Designing a nanobody against a putative quinol monooxygenase from Peribacillus

The site on this putative quinol monooxygenase from Peribacillus mixes hydrophobic and charged side chains across helices, strands and loops. A binder has to cover the greasy parts while leaving polar groups with a partner or access to water. Every structure and effect described here comes from computation, with nothing measured.

Target sequence: MITMHGYMKINKDHRTEFLEKVKDVIAASRAETGNISYNLYENTQEQNHFVMLEEWQDEEAIEIHGKTEHFQNFLKLAQSFLLEAPVIKRIS

Starting nanobody sequence: EVQLVESGGGLVQPGGSLRLSCAASGRTSRILAMAWFRQAPGQEREFVAGIDLLAGFTLYADSVRGRFTNSRDNSKNTLYLQMNSLRAEDTAVYYCAASETLRLDLRLMLPAVDYWGQGTLVTVSS

Modelled complex:
Amino acid sequence: MITMHGYMKINKDHRTEFLEKVKDVIAASRAETGNISYNLYENTQEQNHFVMLEEWQDEEAIEIHGKTEHFQNFLKLAQSFLLEAPVIKRIS
Amino acid sequence: EVQLVESGGGLVQPGGSLRLSCAASGRTSRILAMAWFRQAPGQEREFVAGIDLLAGFTLYADSVRGRFTNSRDNSKNTLYLQMNSLRAEDTAVYYCAASETLRLDLRLMLPAVDYWGQGTLVTVSS
């Protein structure tokens, strides 16, 4: 089991659109065979600062996820929502 | 543990070309980003070119855009830097870098680099 964190700082003017669009990538990512969990959390002390907490079966599952259309499309759309480029970290 | 070994440096005349290679070994499956940096004498290490290993995007420093091309072996174990139209100001030690953290603006990768190669010297001189 591998844990990944995706950090996103959202422009407040795009919060509603971000939350609508992120539902699509969450649903599609959870449907991937190698996905164990895929959940979005918000920092209660810093509004619009989000982290995607992801659990994957193995490194192959992560590689497949990175090449999916839903992940790549979400990254392209994120440019309009984000204050800065996302940070993705492998935790385990 | 990941090891990075650069090769392909050397002496070349202005306008010439070189191809650098970075062979990665060890636990390379943890790597989310790879990049080339360079350091000229008396200067700070600067970003040259990078690749996002999750989405496959590449990004170039403005000073090398159109002259340098970053590419990968299909095995994902080797990163290449094709350097064309070389200039005296390209003279530097070139370093391969890798990280388990992906900053999607690869120009900001430096603080997140986990692994460095030993460097390969490129000298552009007539």
């Amino acid at each position: 089991m591998i844990t990944m964190h995706g950090y996103m700082k959202i422009n407040k003017d795009h919060r509603t659109e971000f939350l609508e669009k992120v539902k699509d990538v969450i649903a599609a990512s959870r449907a991937e065979t190698g996905n164990i969990s895929y959940n979005l959390y918000e920092n209660t002390q810093e509004q619009n600062h989000f982290v995607m907490l992801e659990e994957w079966q193995d490194e192959e599952a992560i590689e497949i996820h990175g090449k999916t259309e839903h992940f790549q499309n979400f990254l392209k759309l994120a440019q309009s929502f984000l204050l800065e480029a996302p940070v993705i970290k492998r935790i385990s | 543990e990941v090891q990075l070994v650069e090769s392909g440096g050397g002496l070349v005349q202005p306008g010439g070309s070189l191809r650098l290679s970075c062979a990665a070994s060890g636990r390379t499956s943890r790597i989310l980003a790879m990049a080339w940096f360079r350091q000229a004498p008396g200067q700070e290490r600067e970003f040259v070119a990078g690749i996002d290993l999750l989405a496959g995007f590449t990004l170039y420093a403005d000073s090398v855009r159109g002259r340098f091309t970053n590419s990968r072996d299909n095995s994902k174990n080797t990163l290449y830097l094709q350097m064309n139209s070389l200039r005296a100001e390209d003279t530097a030690v070139y370093y391969c870098a890798a990280s388990e953290t992906l900053r999607l603006d690869l120009r900001l990768m430096l603080p997140a680099v986990d692994y460095w190669g030993q460097g390969t010297l490129v000298t552009v001189s007539s």

Residues are numbered sequentially along each chain, not by an antibody scheme. In the starting model, the binder's CDR3 residues E100, L102 and L104 form backbone hydrogen bonds with the target's R90, I88 and P86, respectively. The binder's L32 and L54 add hydrophobic contacts, and its K76 forms a salt bridge with the target's E63. Each trial changes the baseline, meaning the best design so far.

Trial 1, L104W/P111E, is predicted to weaken affinity. The binder's L104 rests against the target's L75 and P86, while P111 makes no lasting contact. The variant has no reliable bound model, so the effect cannot be assigned to either the bulky indole or the new charge.

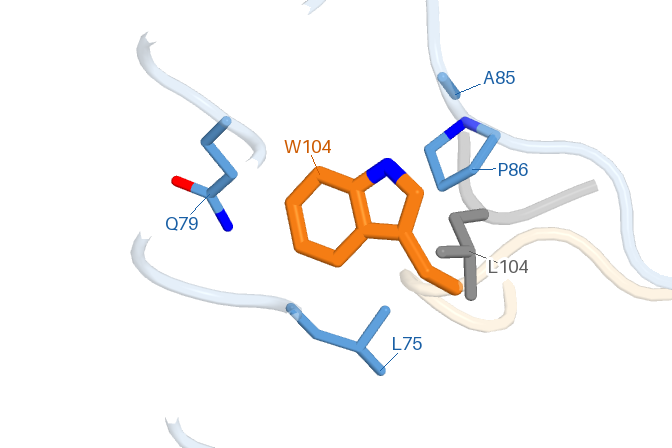
L104W beside the target's L75, Q79, A85 and P86, with the old side chain gray, the new one orange and target residues blue. Only one of the repeated predictions is pictured each time, with dashes for its possible hydrogen bonds; the text follows the consensus of the predictions, so the two can differ.

For trial 2, T101M/L104K, the binding outlook is likely negative. The binder's T101 only grazes the target's V87, I88 and K89. Lysine at 104 would bring a charge to the nonpolar L75 and P86 of the target, a plausible cost, but the variant's placement is uncertain and methionine may contribute.

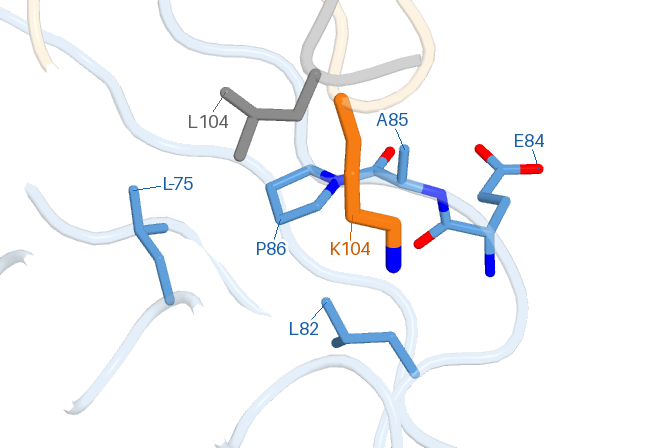
L104K, laid onto the earlier design's pose, near the target's L75, L82, E84, A85 and P86.

In trial 3, E100T/L102F, the predicted interface is worse than the baseline's. Both binder positions pair with the target's backbone, and L102 also leans on the target's I88. Branched threonine or a larger ring might disturb that pairing, though no dependable complex emerges to show it.

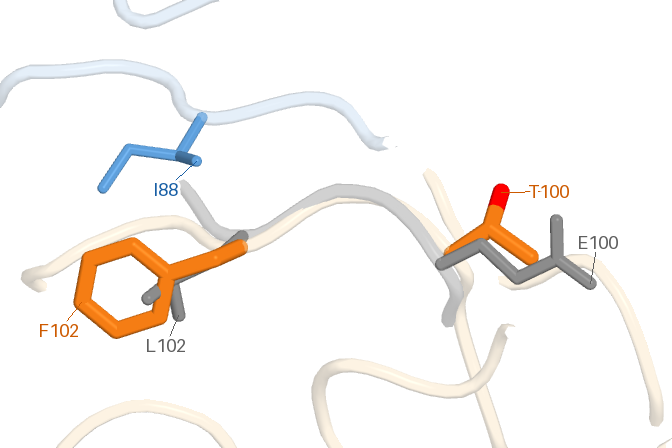
L102F and E100T with the target's I88.

With S29H/L32F in trial 4, the complex is expected to form less readily. In CDR1, S29 brushes the target's E59 and R90, and L32 sits on its M4 and I88. Either new ring could crowd these neighbors, but the variant cannot be placed with confidence.

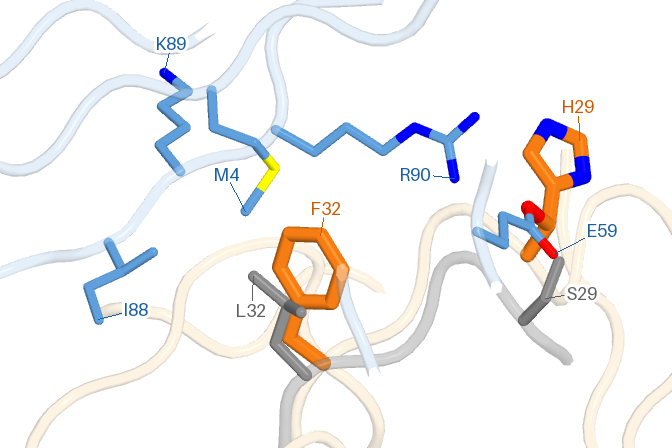
L32F and S29H among the target's M4, E59, I88, K89 and R90.

Trial 5, T101A/L102I, appears to disfavor predicted binding. Alanine trims a binder side chain that has little contact, while isoleucine keeps the hydrophobicity at 102 but moves the branch next to the backbone. Shape against the target's I88 may matter, although the changes come together and yield no trustworthy pose.

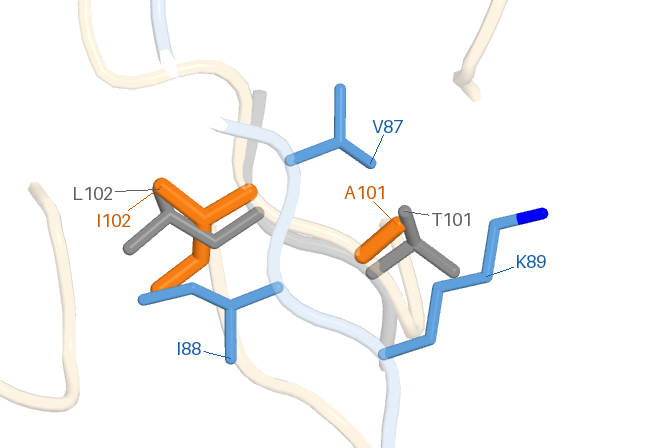
L102I and T101A along the target's V87, I88 and K89.

Trial 6 is L104W alone, and the baseline is the better predicted binder of the two. Leucine's contacts with the target's L75 and P86 give way to an uncertain pose. In this sequence background, tryptophan is unfavorable even without P111E.

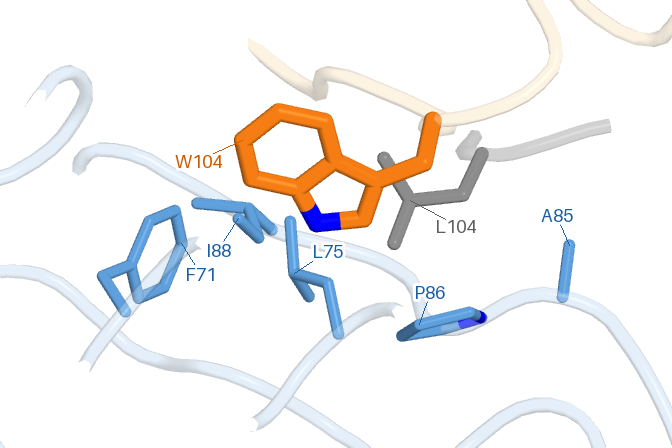
L104W with the target's F71, L75, A85, P86 and I88.

Trial 7, D52N/L104W, greatly improves predicted affinity and becomes the baseline. The binder's W104 keeps leucine's contacts, including the backbone hydrogen bond to the target's P86, and also reaches the target's F71 and I88. The broad indole appears to suit this hydrophobic patch, yet only D52N separates this variant from trial 6. Position 52 has no steady target contact as either residue, so contacts do not explain the reversal. Removing its charge may help the binder's loops settle, but D52N is not tested alone.

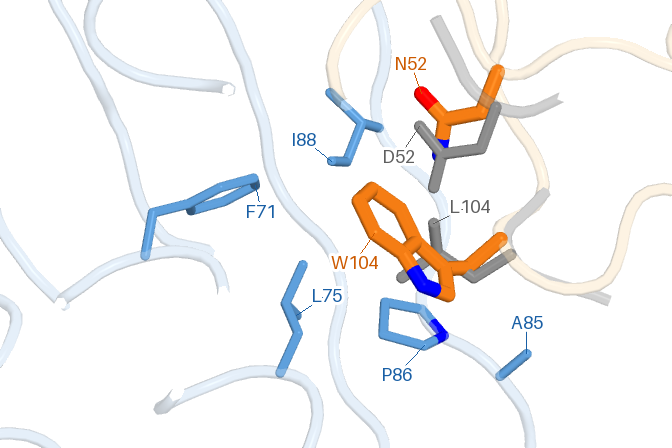
L104W and D52N, with the target's F71, L75, A85, P86 and I88.

For trial 8, I31S, the binding outlook is likely positive, and the change is kept. Neither side chain at this CDR1 position has a persistent target contact. The model even loses the binder's L54 contact with the target's I62 and its R103 contact with the target's V87. The contacts leave the gain unexplained, though serine may be easier to solvate.

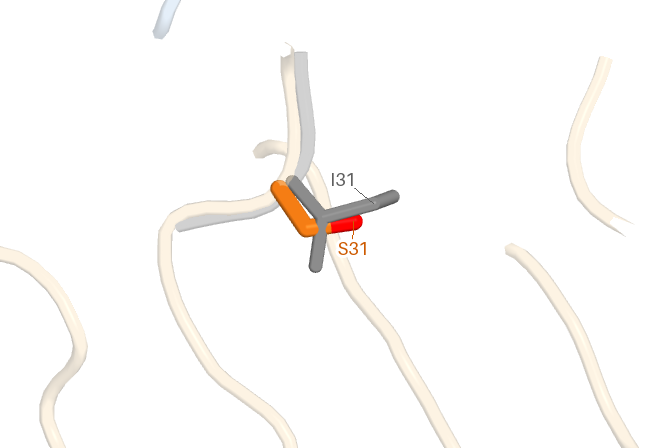
I31S, with no target residue close enough to be drawn.

In trial 9, A55G/L102I, the predicted interface is far worse than the baseline's. The binder's A55 lies lightly against the target's G66 and Q72, and glycine could loosen CDR2. Isoleucine again replaces the leucine on the target's I88, and again no reliable pose results. That casts suspicion on L102I without isolating it.

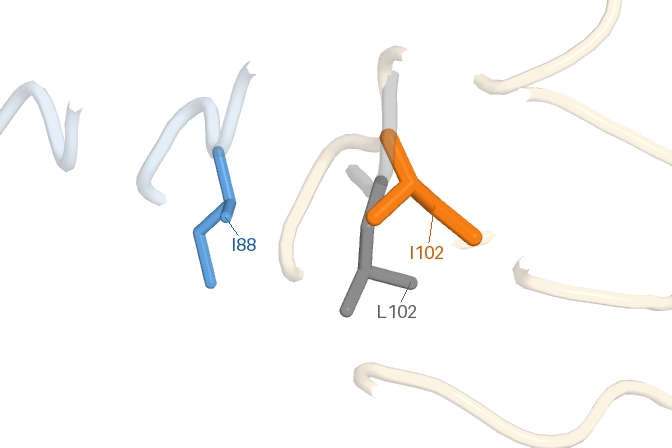
L102I next to the target's I88.

With R30L/L102H in trial 10, the complex is expected to form much less readily. In this baseline, the binder's R30 lies against the target's R90 despite their like charges and hydrogen bonds to the backbone of the target's S92. A leucine side chain cannot make that bond, and histidine would put a polar ring beside the target's I88. Either could matter, as the variant's pose is unresolved.

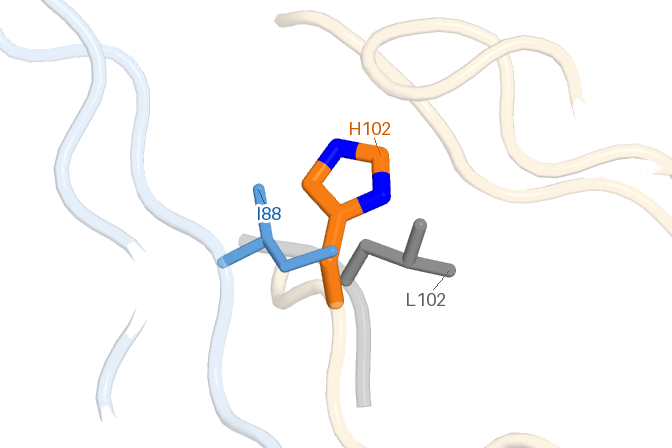
L102H next to the target's I88.

Taken on its own, L32Y in trial 11 appears to disfavor predicted binding strongly. The binder's L32 now nestles among the target's M4, I88, K89 and R90, whereas the tyrosine variant has no convincing placement. Together with trial 4, this suggests too little room for an aromatic ring.

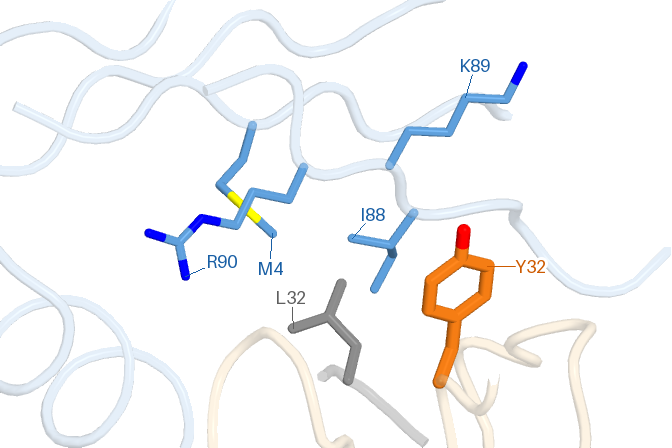
L32Y among the target's M4, I88, K89 and R90.

Trial 12 is R30K, and the better predicted binder is the baseline. Lysine still touches the target's R90, but the hydrogen bond to the target's S92 backbone disappears. Arginine's guanidinium group seems to offer a bonding geometry that positive charge alone does not.

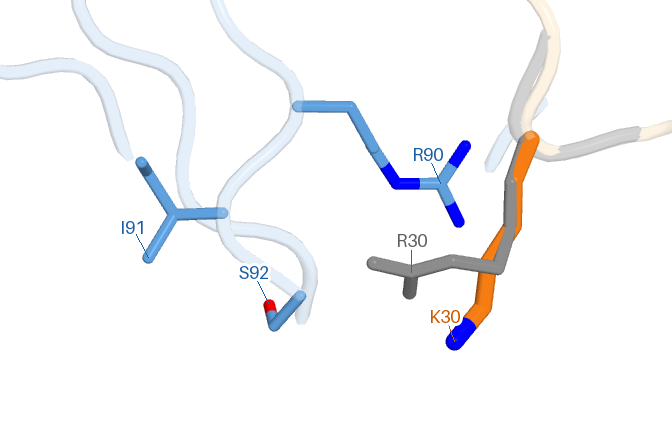
R30K near the target's R90, I91 and S92.

Trial 13, E100S/W104S, sharply weakens predicted affinity. The binder's W104 covers the target's F71, L75, A85, P86 and I88, an area that a small polar serine cannot span. That is a likely cause, but E100S also alters a residue paired with the target's R90, and the variant gives no dependable pose.

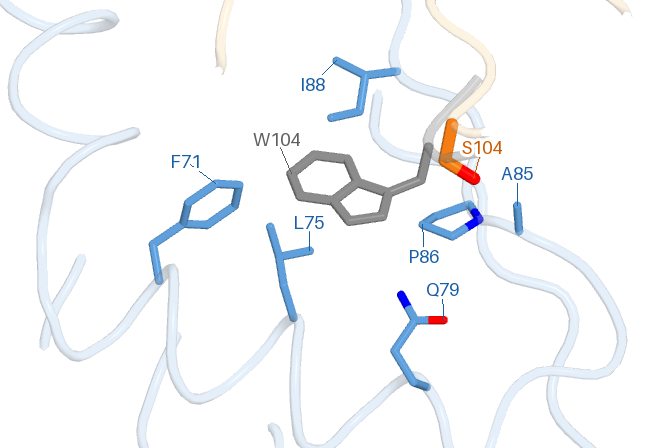
W104S with the target's F71, L75, Q79, A85, P86 and I88.

For trial 14, S29T/F57G, the binding outlook is likely positive, and both changes join the baseline. Threonine keeps the hydrogen bond that S29 now makes to the target's E59, as well as the backbone bond to the target's R90. It also packs against E59, plausibly through its extra methyl group. Binder position 57 has no steady target contact before or after, but an indirect benefit from glycine remains possible.

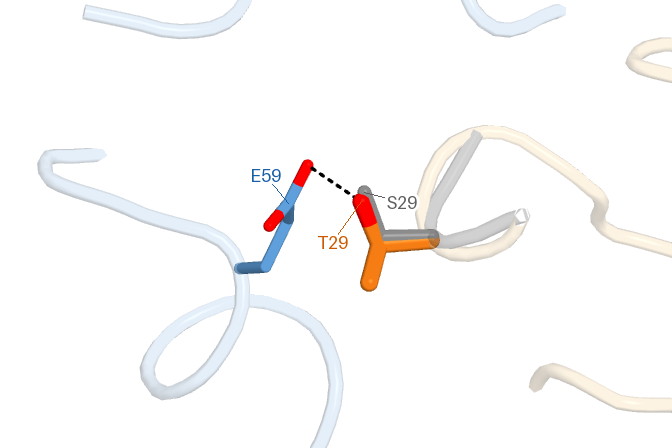
S29T beside the target's E59.

In trial 15, L54E/R103K, the predicted interface is far worse than the baseline's. The binder's L54 contacts the target's G66, F71 and I88, a nonpolar setting where a carboxylate would probably be costly to bury. R103, in contact with the target's V87 once more, is shortened too. With no credible pose, the two effects cannot be separated.

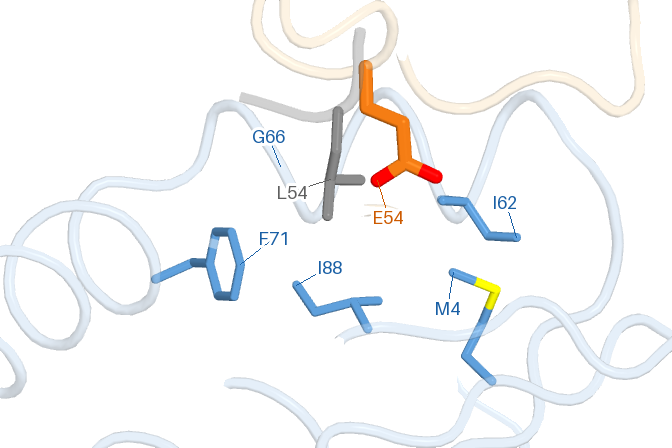
L54E among the target's M4, I62, G66, F71 and I88.

With T29Y/R103K in trial 16, the complex is expected to form much less readily. The binder's Y29 retains the backbone bond to the target's R90 but loses both contacts with the target's E59, while K103 only skims the target's A85, P86 and V87. Elsewhere, the binder's R30 and A55 lose their bonds to the target's S92 and Q72, and L54 leaves the target's G66. The interface seems to loosen broadly, with neither change singled out.

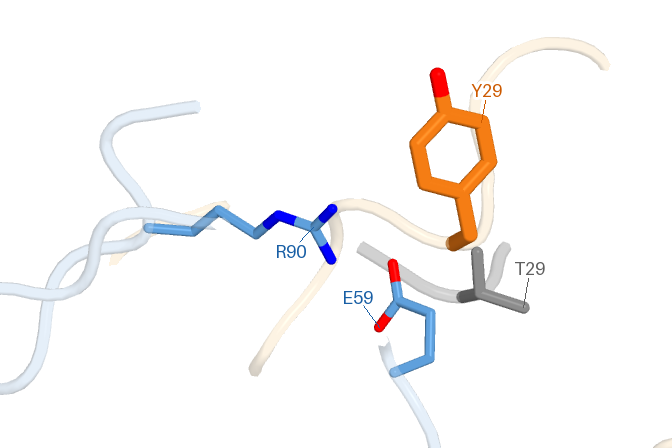
T29Y near the target's E59 and R90.

The best design overall comes from trial 14 and carries S29T/I31S/D52N/F57G/L104W. It is predicted to bind far better than the start, and its interface is modelled with confidence.

Final nanobody sequence: EVQLVESGGGLVQPGGSLRLSCAASGRTTRSLAMAWFRQAPGQEREFVAGINLLAGGTLYADSVRGRFTNSRDNSKNTLYLQMNSLRAEDTAVYYCAASETLRWDLRLMLPAVDYWGQGTLVTVSS

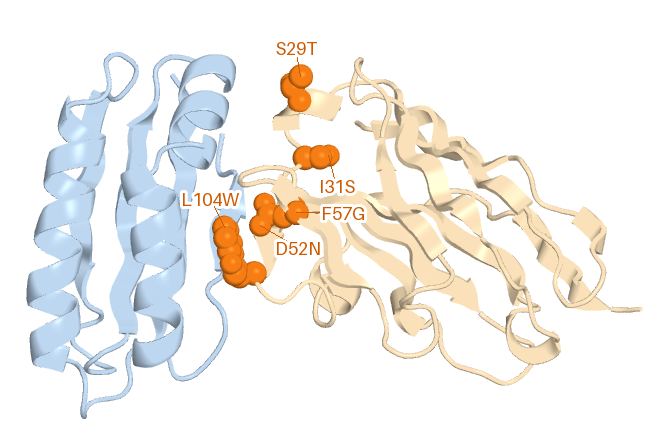
The whole final complex, with the target pale blue, the binder pale orange and side chains that differ from the start as orange spheres.

The predictions favor a binder whose CDR3 positions 100, 102 and 104 pair with the backbone of the target's R90, I88 and P86, with T101 and R103 resting on the target's K89 and V87. The hydrophobic center is the target's I88, shared by the binder's L32, L54, L102 and W104. Leucine is the best-supported choice at the first three. Tryptophan at 104 extends over the target's F71 and L75, but is favored only in the company of N52.

At the rim, the predictions favor a small hydroxyl side chain at binder position 29 for the target's E59 and arginine at 30 for the target's S92 backbone, while the backbone of A55 bonds to the target's Q72. Away from the contacts, serine is preferred to isoleucine at binder position 31, and glycine at 57 is at least tolerated.

The clearest things to avoid are tyrosine at binder position 32 and lysine at 30. Other disfavored choices are seen only in paired changes and are less certain: rings at 29, phenylalanine at 32, charge at 54, replacements for E100 or L102, lysine at 103, and lysine or serine at 104.